Side-chain edits to a minibinder against a bacterial CBS domain-containing protein

The target, a bacterial CBS domain-containing protein or one domain of it: MKIREIMTRDVQTVRPDDSIRRAAQLMDQLNVGILPVCEGRDLVGVVTDRDITVRAISAGKLPDRCKVAEVMTANPRYCYEDDPVGSVTELMAGQQIRRVPVVDRNDRLTGIVSLGDLATEAKNDRAVQGALERISSPSQPDRS

The starting binder, 78 residues long: SNFKALGLDYEEAKEKIKEYLEKQGIDVEDLAIQQSRPIEGKPGWREVEVAVRVNGKWRIYRVIFKNKEVIEYKNLSQ

Predicted starting complex, target first:
Amino acid sequence: MKIREIMTRDVQTVRPDDSIRRAAQLMDQLNVGILPVCEGRDLVGVVTDRDITVRAISAGKLPDRCKVAEVMTANPRYCYEDDPVGSVTELMAGQQIRRVPVVDRNDRLTGIVSLGDLATEAKNDRAVQGALERISSPSQPDRS
Amino acid sequence: SNFKALGLDYEEAKEKIKEYLEKQGIDVEDLAIQQSRPIEGKPGWREVEVAVRVNGKWRIYRVIFKNKEVIEYKNLSQ
């Protein structure tokens, strides 16, 4: 199973030169904590609500003047449309992240895949089920 | 893009990683690149995270590119 078969294609993004106010407004509107940052269709980063809080608000930066580029993570983790689902479940579990940008072979953003998308497919894929159990229990004491 | 910074397209980068890991004795069944970032102070170098399928299981490796060649690896799943 390939990522392009389960990903969400209608992805809202921000630009590096957008204000962090616009990013926060979009996060609120979409009820998400992370947005892909794109120049045109090129994925150049991700920005999170934590980035805005820790890197801008804590530093006293004004929301209308601080740019997404100033707080974003410029080397995001991502996957490709033709990647097998198992590689992305391992990424999510290993990095403890729940949403991953999807790109084409030119690193242009084409979608986003979520933990929910993988959970919907879990009953048909044993490897996906195992990885989801690891990410779904983040509060468990380390037994190994 | 992550591969344009290396002077490689996506398939070339995957092939370089696969060839290097196989030379190290790792039986690469499949791989998926998941992050590329520059190394501070080392122009032309990049740290690349890649999921590698070995013995039916996905494991995360880090490889180091110097320009177009892989020169180092580490299994991060250990």
């Amino acid at each position: 199973m390939k990522i392009r078969e389960i990903m969400t294609r209608d992805v809202q993004t921000v630009r590096p030169d957008d204000s962090i106010r616009r990013a926060a407004q979009l996060m609120d509107q979409l009820n998400v904590g992370i947005l892909p940052v794109c120049e045109g269709r090129d994925l150049v980063g991700v920005v999170t609500d934590r980035d805005i809080t820790v890197r801008a608000i804590s530093a006293g930066k004004l929301p209308d003047r601080c740019k997404v580029a100033e707080v974003m993570t410029a080397n995001p983790r991502y996957c490709y449309e033709d990647d097998p689902v198992g590689s992305v479940t391992e990424l999510m579990a290993g990095q403890q992240i729940r949403r991953v940008p999807v790109v084409d072979r030119n690193d242009r953003l084409t979608g986003i895949v979520s933990l929910g998308d993988l959970a919907t497919e879990a009953k048909n894929d044993r490897a996906v089920q195992g990885a989801l159990e690891r990410i779904s229990s983040p509060s468990q004491p380390d037994r190994s | 893009s992550n591969f344009k910074a290396l002077g490689l397209d996506y398939e070339e980068a995957k092939e370089k990683i696969k060839e290097y890991l196989e030379k190290q004795g790792i039986d690469v069944e499949d791989l998926a690149i998941q992050q590329s970032r520059p190394i501070e102070g080392k122009p032309g170098w990049r740290e690349v995270e890649v999921a590698v399928r070995v013995n039916g299981k996905w494991r995360i490796y880090r490889v180091i590119f110097k320009n177009k060649e892989v020169i180092e690896y580490k299994n991060l799943s250990q």

The site on the target comprised a loop stretch from N75 to P84, the following helix from G86 to Q95, and a second loop carrying R105, N106 and D107. The binder laid its first strand alongside target Y78, rested its second and third strands against the helix, and reached the second loop with its own first two helices.

All structures and outcomes here were computed, and none was confirmed by experiment. Each mutant was made from the best design so far, called the template.

1. The first mutant combined S to D at position 1, I to E at position 33 and P to A at position 38. Where these edits were made, predicted affinity fell steeply. The original residues had only grazed the target, S1 at N106 and D107, I33 at Y78, Y80 and D83, and P38 at N75. The mutant could not be placed reliably. New carboxylates near target D107 and D83 may have been repelled, but no edit was isolated.

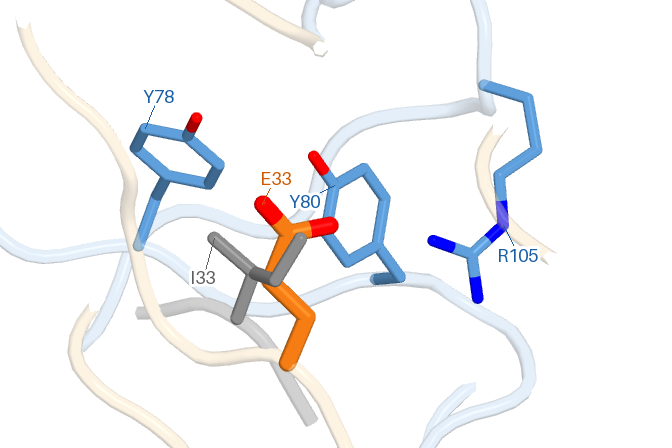
I to E at position 33 near target Y78, Y80 and R105, with the old side chain gray, the new one orange and target residues blue. Here and below, any dashes link polar atoms that lie close in one sampled model; the description keeps to bonds found in a majority of the models.

2. The mutant with I to V at position 33, Q to D at position 34 and R to K at position 37 probably bound far worse. Binder Q34 had formed a main-chain hydrogen bond with target Y78, bonded to the backbone of S87 and leaned on L91, while binder R37 had rested on target N75. No dependable complex emerged. Aspartate is shorter than glutamine and lacks its donor amide, making it a plausible culprit, though the other edits may have contributed.

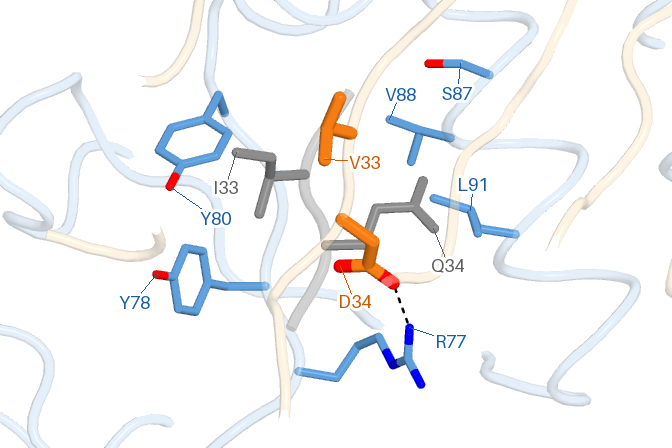
Q to D at position 34 and I to V at position 33, with target R77, Y78, Y80, S87, V88 and L91.

3. With A to M at position 51, the modelled interaction lost much of its strength against the template. This second-strand alanine had sat against target S87, and the methionine mutant had no clear binding mode. There was probably room for little more than a methyl group where the binder's sheet met the target helix.

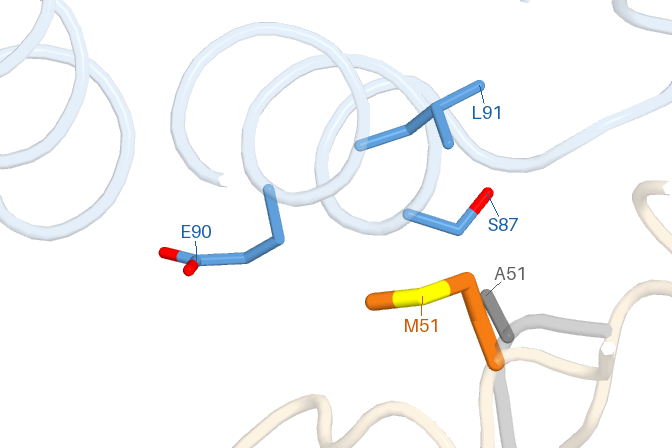
A to M at position 51, with target S87, E90 and L91.

4. If E to A at position 49 were made, binding would probably be severely compromised. Binder E49, also on the second strand, had formed a salt bridge with target R77. Alanine has neither the charge nor the reach for that, and the mutant's placement became uncertain, suggesting that the ion pair was an important anchor.

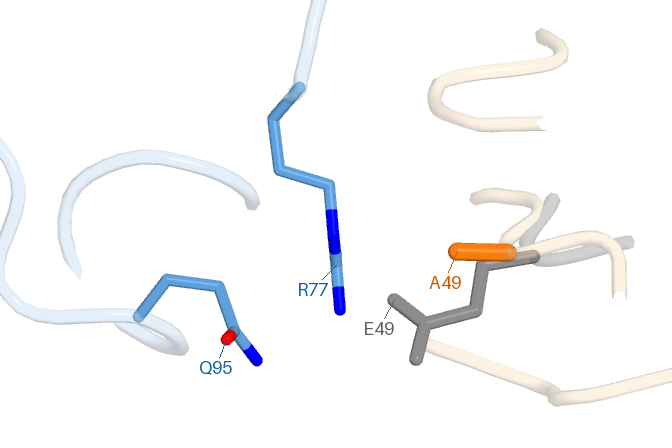
E to A at position 49, with target R77 and Q95.

5. Next came A to K at position 32, which underperformed the template by a wide margin in prediction. This first-strand alanine had nestled against target D83. Lysine could in principle pair with that aspartate, but no convincing complex formed. Its length may have mattered more than its complementary charge.

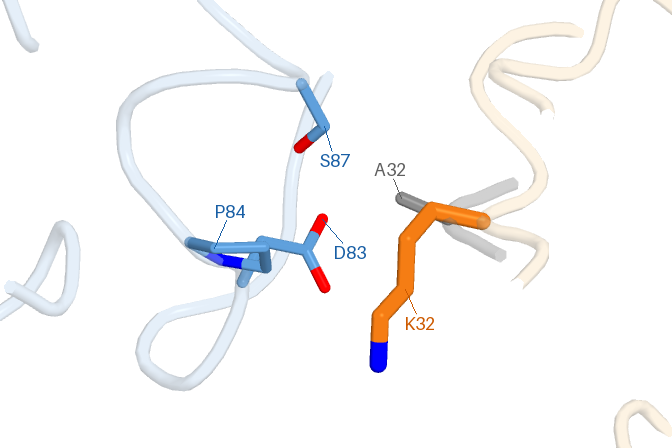
A to K at position 32, with target D83, P84 and S87.

6. Where K to E at position 23, W to Y at position 58 and I to V at position 71 were made together, computed affinity dropped. Binder positions 23 and 71 had no lasting contact with the target before or after. On the third strand, W58 had covered target P84, G86, S87 and E90, and tyrosine kept all but P84. Losing the proline contact may explain the drop, although the other edits could have affected the binder's fold.

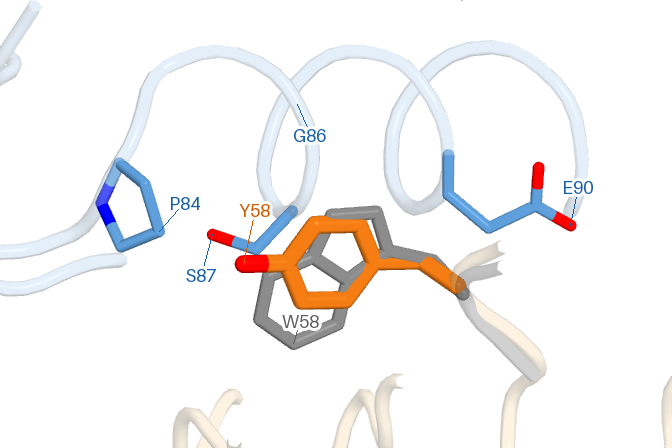
W to Y at position 58, with target P84, G86, S87 and E90.

7. The mutant with I to Q at position 60 probably bound the target better, and it became the template. The third-strand isoleucine had pressed against target E90, whereas glutamine only brushed E90, L91 and Q95. Those light contacts did not clearly explain the gain. A polar amide may simply have been a better neighbour for a carboxylate than a hydrocarbon was.

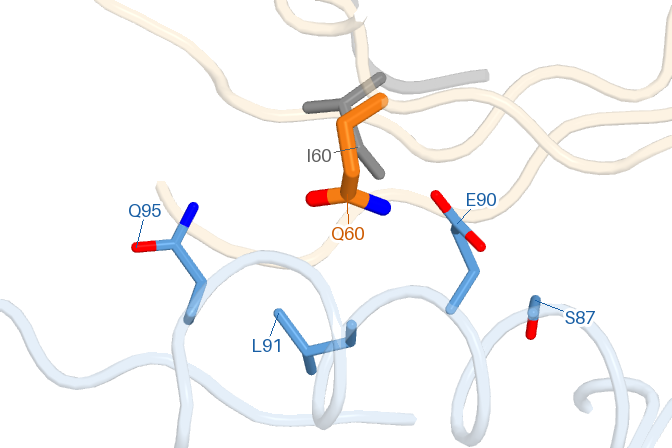
I to Q at position 60, with target S87, E90, L91 and Q95.

8. With Q to R at position 34, the predicted interaction was much weaker than the new template's. Arginine kept the contacts with target L91 and the S87 backbone, and added a salt bridge to D83 and a hydrogen bond to S87. Elsewhere, binder F3 met target Y80 and binder Q35 bonded to the backbone of target P76. However, the main-chain bond to target Y78 disappeared, as did the contact between binder R37 and target N75. The strand's original seating apparently counted for more than all the additions.

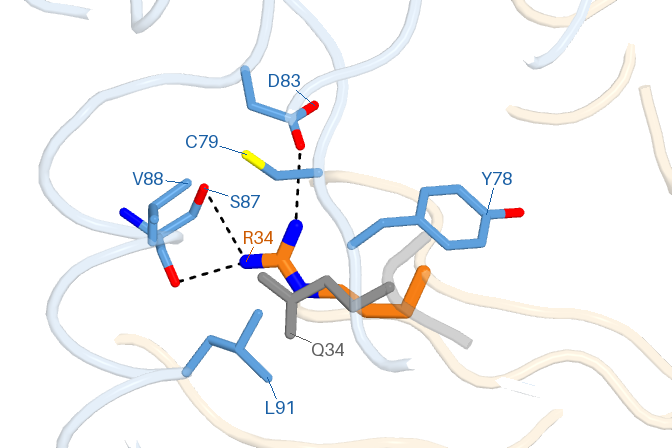
Q to R at position 34, with target Y78, C79, D83, S87, V88 and L91.

9. If W to I at position 58 were made, binding would be expected to suffer badly. Tryptophan had spread across target P84, G86, S87 and E90, and with isoleucine there was no trustworthy placement. Glycine leaves a helix backbone exposed, which suits a flat ring, so a compact, branched side chain was probably the wrong shape despite being hydrophobic.

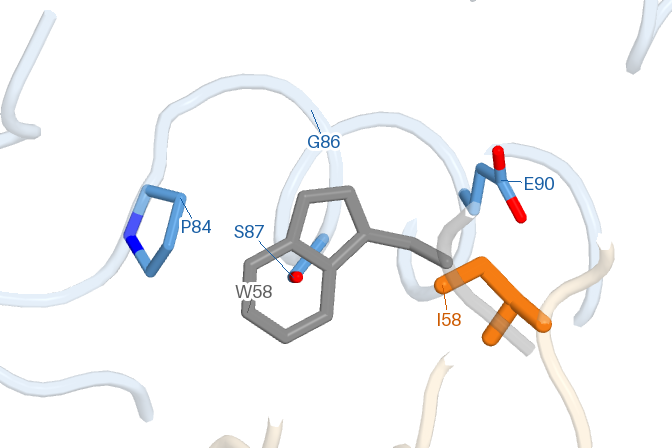
W to I at position 58, with target P84, G86, S87 and E90.

10. The edit Y to L at position 10 left the mutant far below the template in predicted binding. From the binder's second helix, Y10 had lain against target Y80 and R105. The leucine mutant did not settle into a reliable complex. An aromatic face can engage both another ring and an arginine's guanidinium group, which leucine probably could not replace.

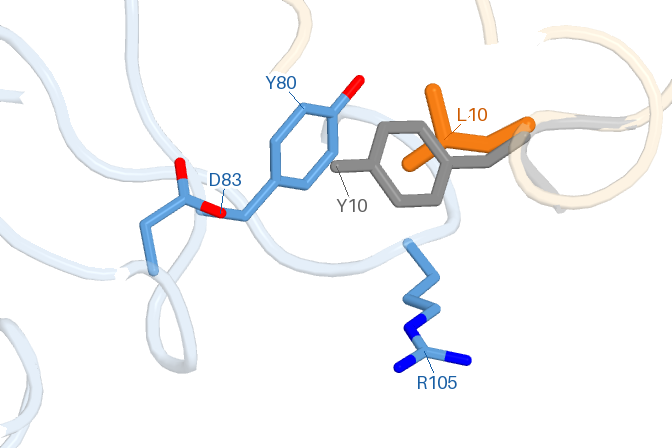
Y to L at position 10, with the mutant laid onto the template's pose beside target Y80, D83 and R105.

11. This mutant carried N to D at position 2, A to E at position 32 and A to D at position 51. Where all three were made, modelled affinity plunged. Binder N2 had hydrogen-bonded to target Y78 and made a backbone hydrogen bond with D107. Binder A32 had lightly touched target D83 and S87, and binder A51 had abutted S87. No credible pose remained. Adding acids near target D83, E90 and D107 plausibly caused repulsion, but the blame could not be divided.

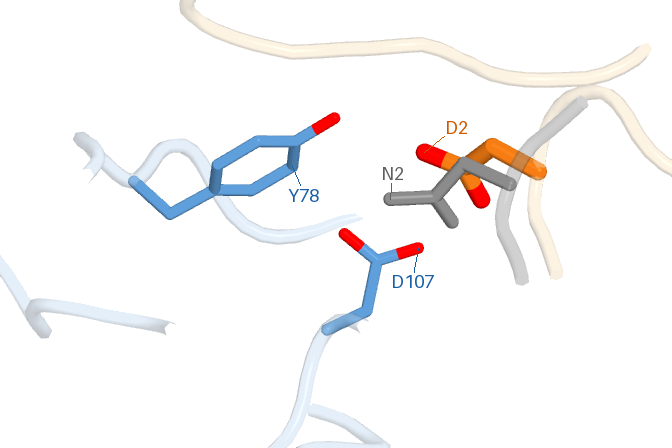
N to D at position 2, with the mutant laid onto the template's pose beside target Y78 and D107.

12. The mutant with S to Q at position 36 probably bound much worse. This first-strand serine had only skimmed target N75 and Y78. With glutamine, the binder adopted a different pose, in which position 36 made no consistent contact. The serine's slight contacts did not account for so large an effect.

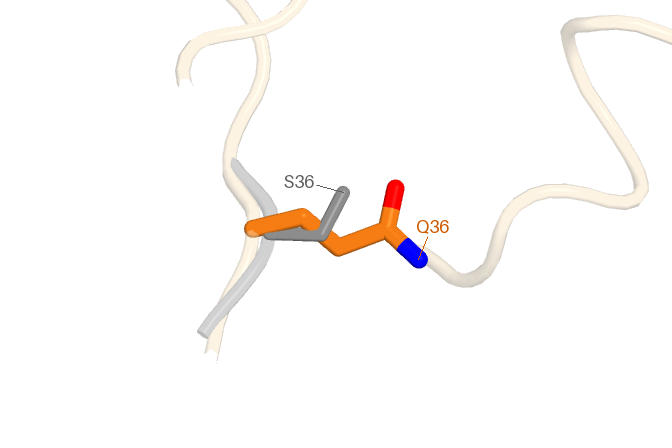
S to Q at position 36, with the old binder laid onto the new pose and no target residue near enough to draw.

13. With S to N at position 1, the computed interaction lost a great deal of strength. In this template the terminal serine had sat against target D107, while the asparagine mutant could not be positioned with confidence. Together with the aspartate in mutant 1, this hinted that a small side chain fitted best here, since even an uncharged replacement fared poorly.

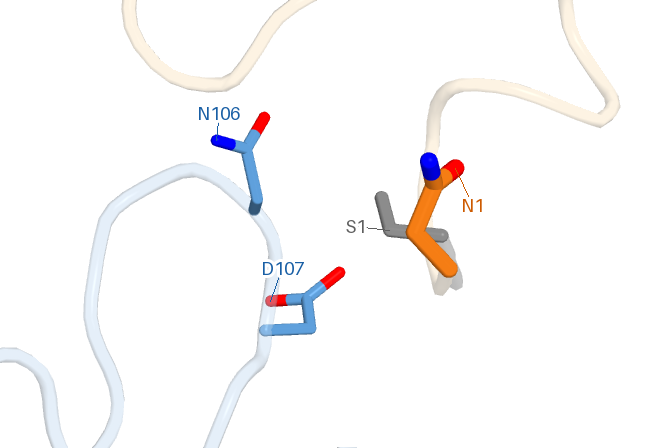
S to N at position 1, with target N106 and D107.

14. If W to F at position 58 were made, binding would probably improve, and this edit joined Q60 in the template. Phenylalanine covered the same target residues as tryptophan, namely P84, G86, S87 and E90, so the contacts alone did not explain the gain. A smaller, wholly nonpolar ring may have seated more neatly. Unlike the tyrosine in mutant 6, it retained the proline contact and had no hydroxyl to accommodate.

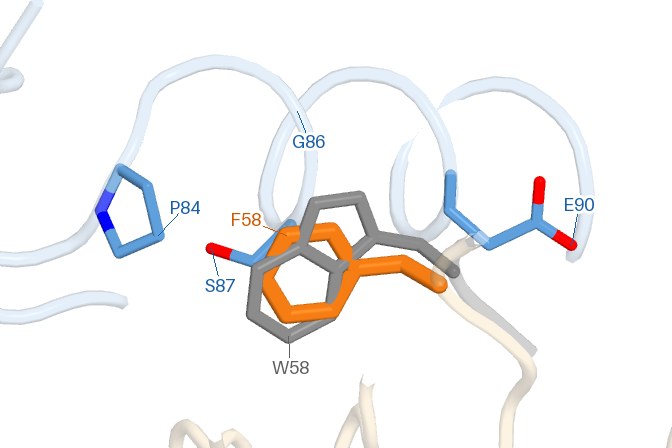
W to F at position 58, with target P84, G86, S87 and E90.

15. The set of Q to M at position 35, S to F at position 36 and R to E at position 59 outperformed the template in prediction, and all three were carried forward. Methionine exchanged glutamine's hydrogen bond to the backbone of target N75 for packing against that residue, and stayed against R77. Like their predecessors, binder F36 only grazed target N75 and Y78, and binder E59 only grazed target E90. Methionine's flexible nonpolar chain may have suited the arginine's stem, but no edit could be credited alone. That phenylalanine was tolerated suggested bulk alone was not the problem in mutant 12.

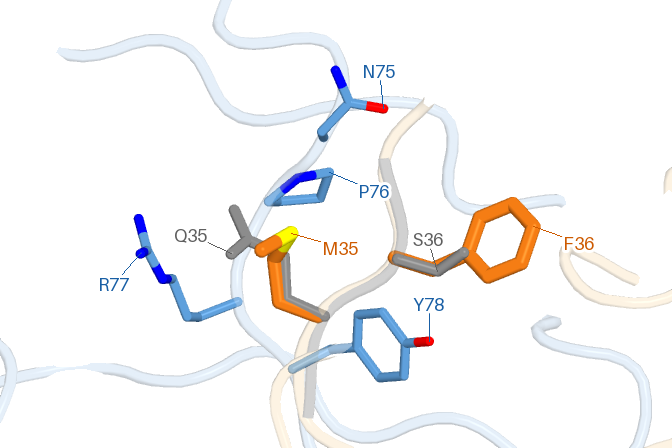
Q to M at position 35 and S to F at position 36, with target N75, P76, R77 and Y78.

16. Where F to H at position 58 was made, predicted affinity fell sharply, and the template was kept. Histidine stayed against target G86, S87 and E90 but lost P84. Binder Q60 gained packing with target L91 and a hydrogen bond to Q95, which did not compensate. As with tyrosine, a polar ring that missed the proline went with a poorer result, supporting the inference that this nonpolar contact mattered.

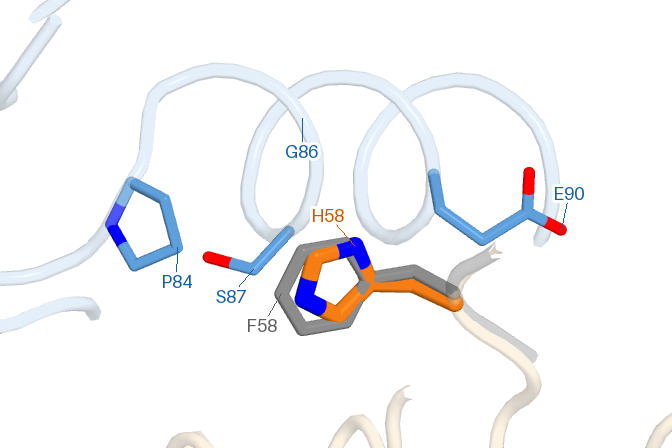
F to H at position 58, with target P84, G86, S87 and E90.

The best design overall was mutant 15, which had a confidently modelled interface and was predicted to bind far better than the start. It differed from the starting binder by carrying M35, F36, F58, E59 and Q60.

Its sequence: SNFKALGLDYEEAKEKIKEYLEKQGIDVEDLAIQMFRPIEGKPGWREVEVAVRVNGKFEQYRVIFKNKEVIEYKNLSQ

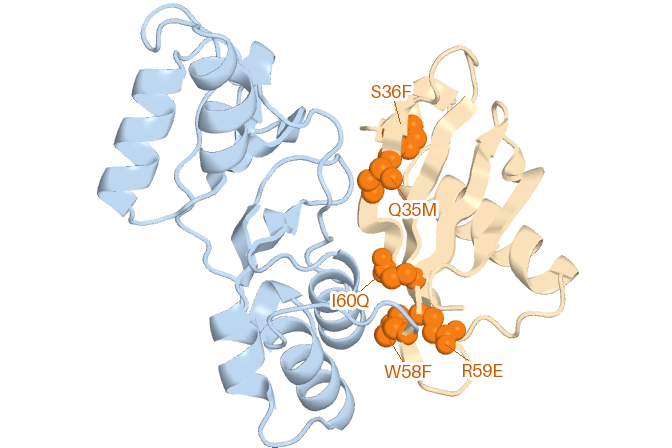
The whole final complex, with the target pale blue, the binder pale orange and side chains that differ from the start as orange spheres.

For this target, the predictions favored a binder strand seated along target Y78, with glutamine at binder position 34 keeping the main-chain bond and reaching target S87 and L91. Around it, they favored glutamate at position 49 for target R77, an aromatic tyrosine at position 10 for target Y80 and R105, and a flat nonpolar ring at position 58, preferably phenylalanine, spanning target P84 and the start of the helix. Binder positions 1, 32 and 51 did best with their small serine and alanines, and position 60 did better with glutamine than isoleucine beside target E90.

The final model also had binder N2 against target Y78 and D107, binder E11 paired with target R105, binder M35 on target N75 and R77, and binder R37 on target N75, though none of these was tested alone. The predictions argued against enlarging the small contact residues, placing a polar ring or branched aliphatic group at position 58, and trading the strand's backbone bond for extra side-chain contacts. Less certainly, since those edits came in groups, they also disfavored new acids facing target D83 and D107.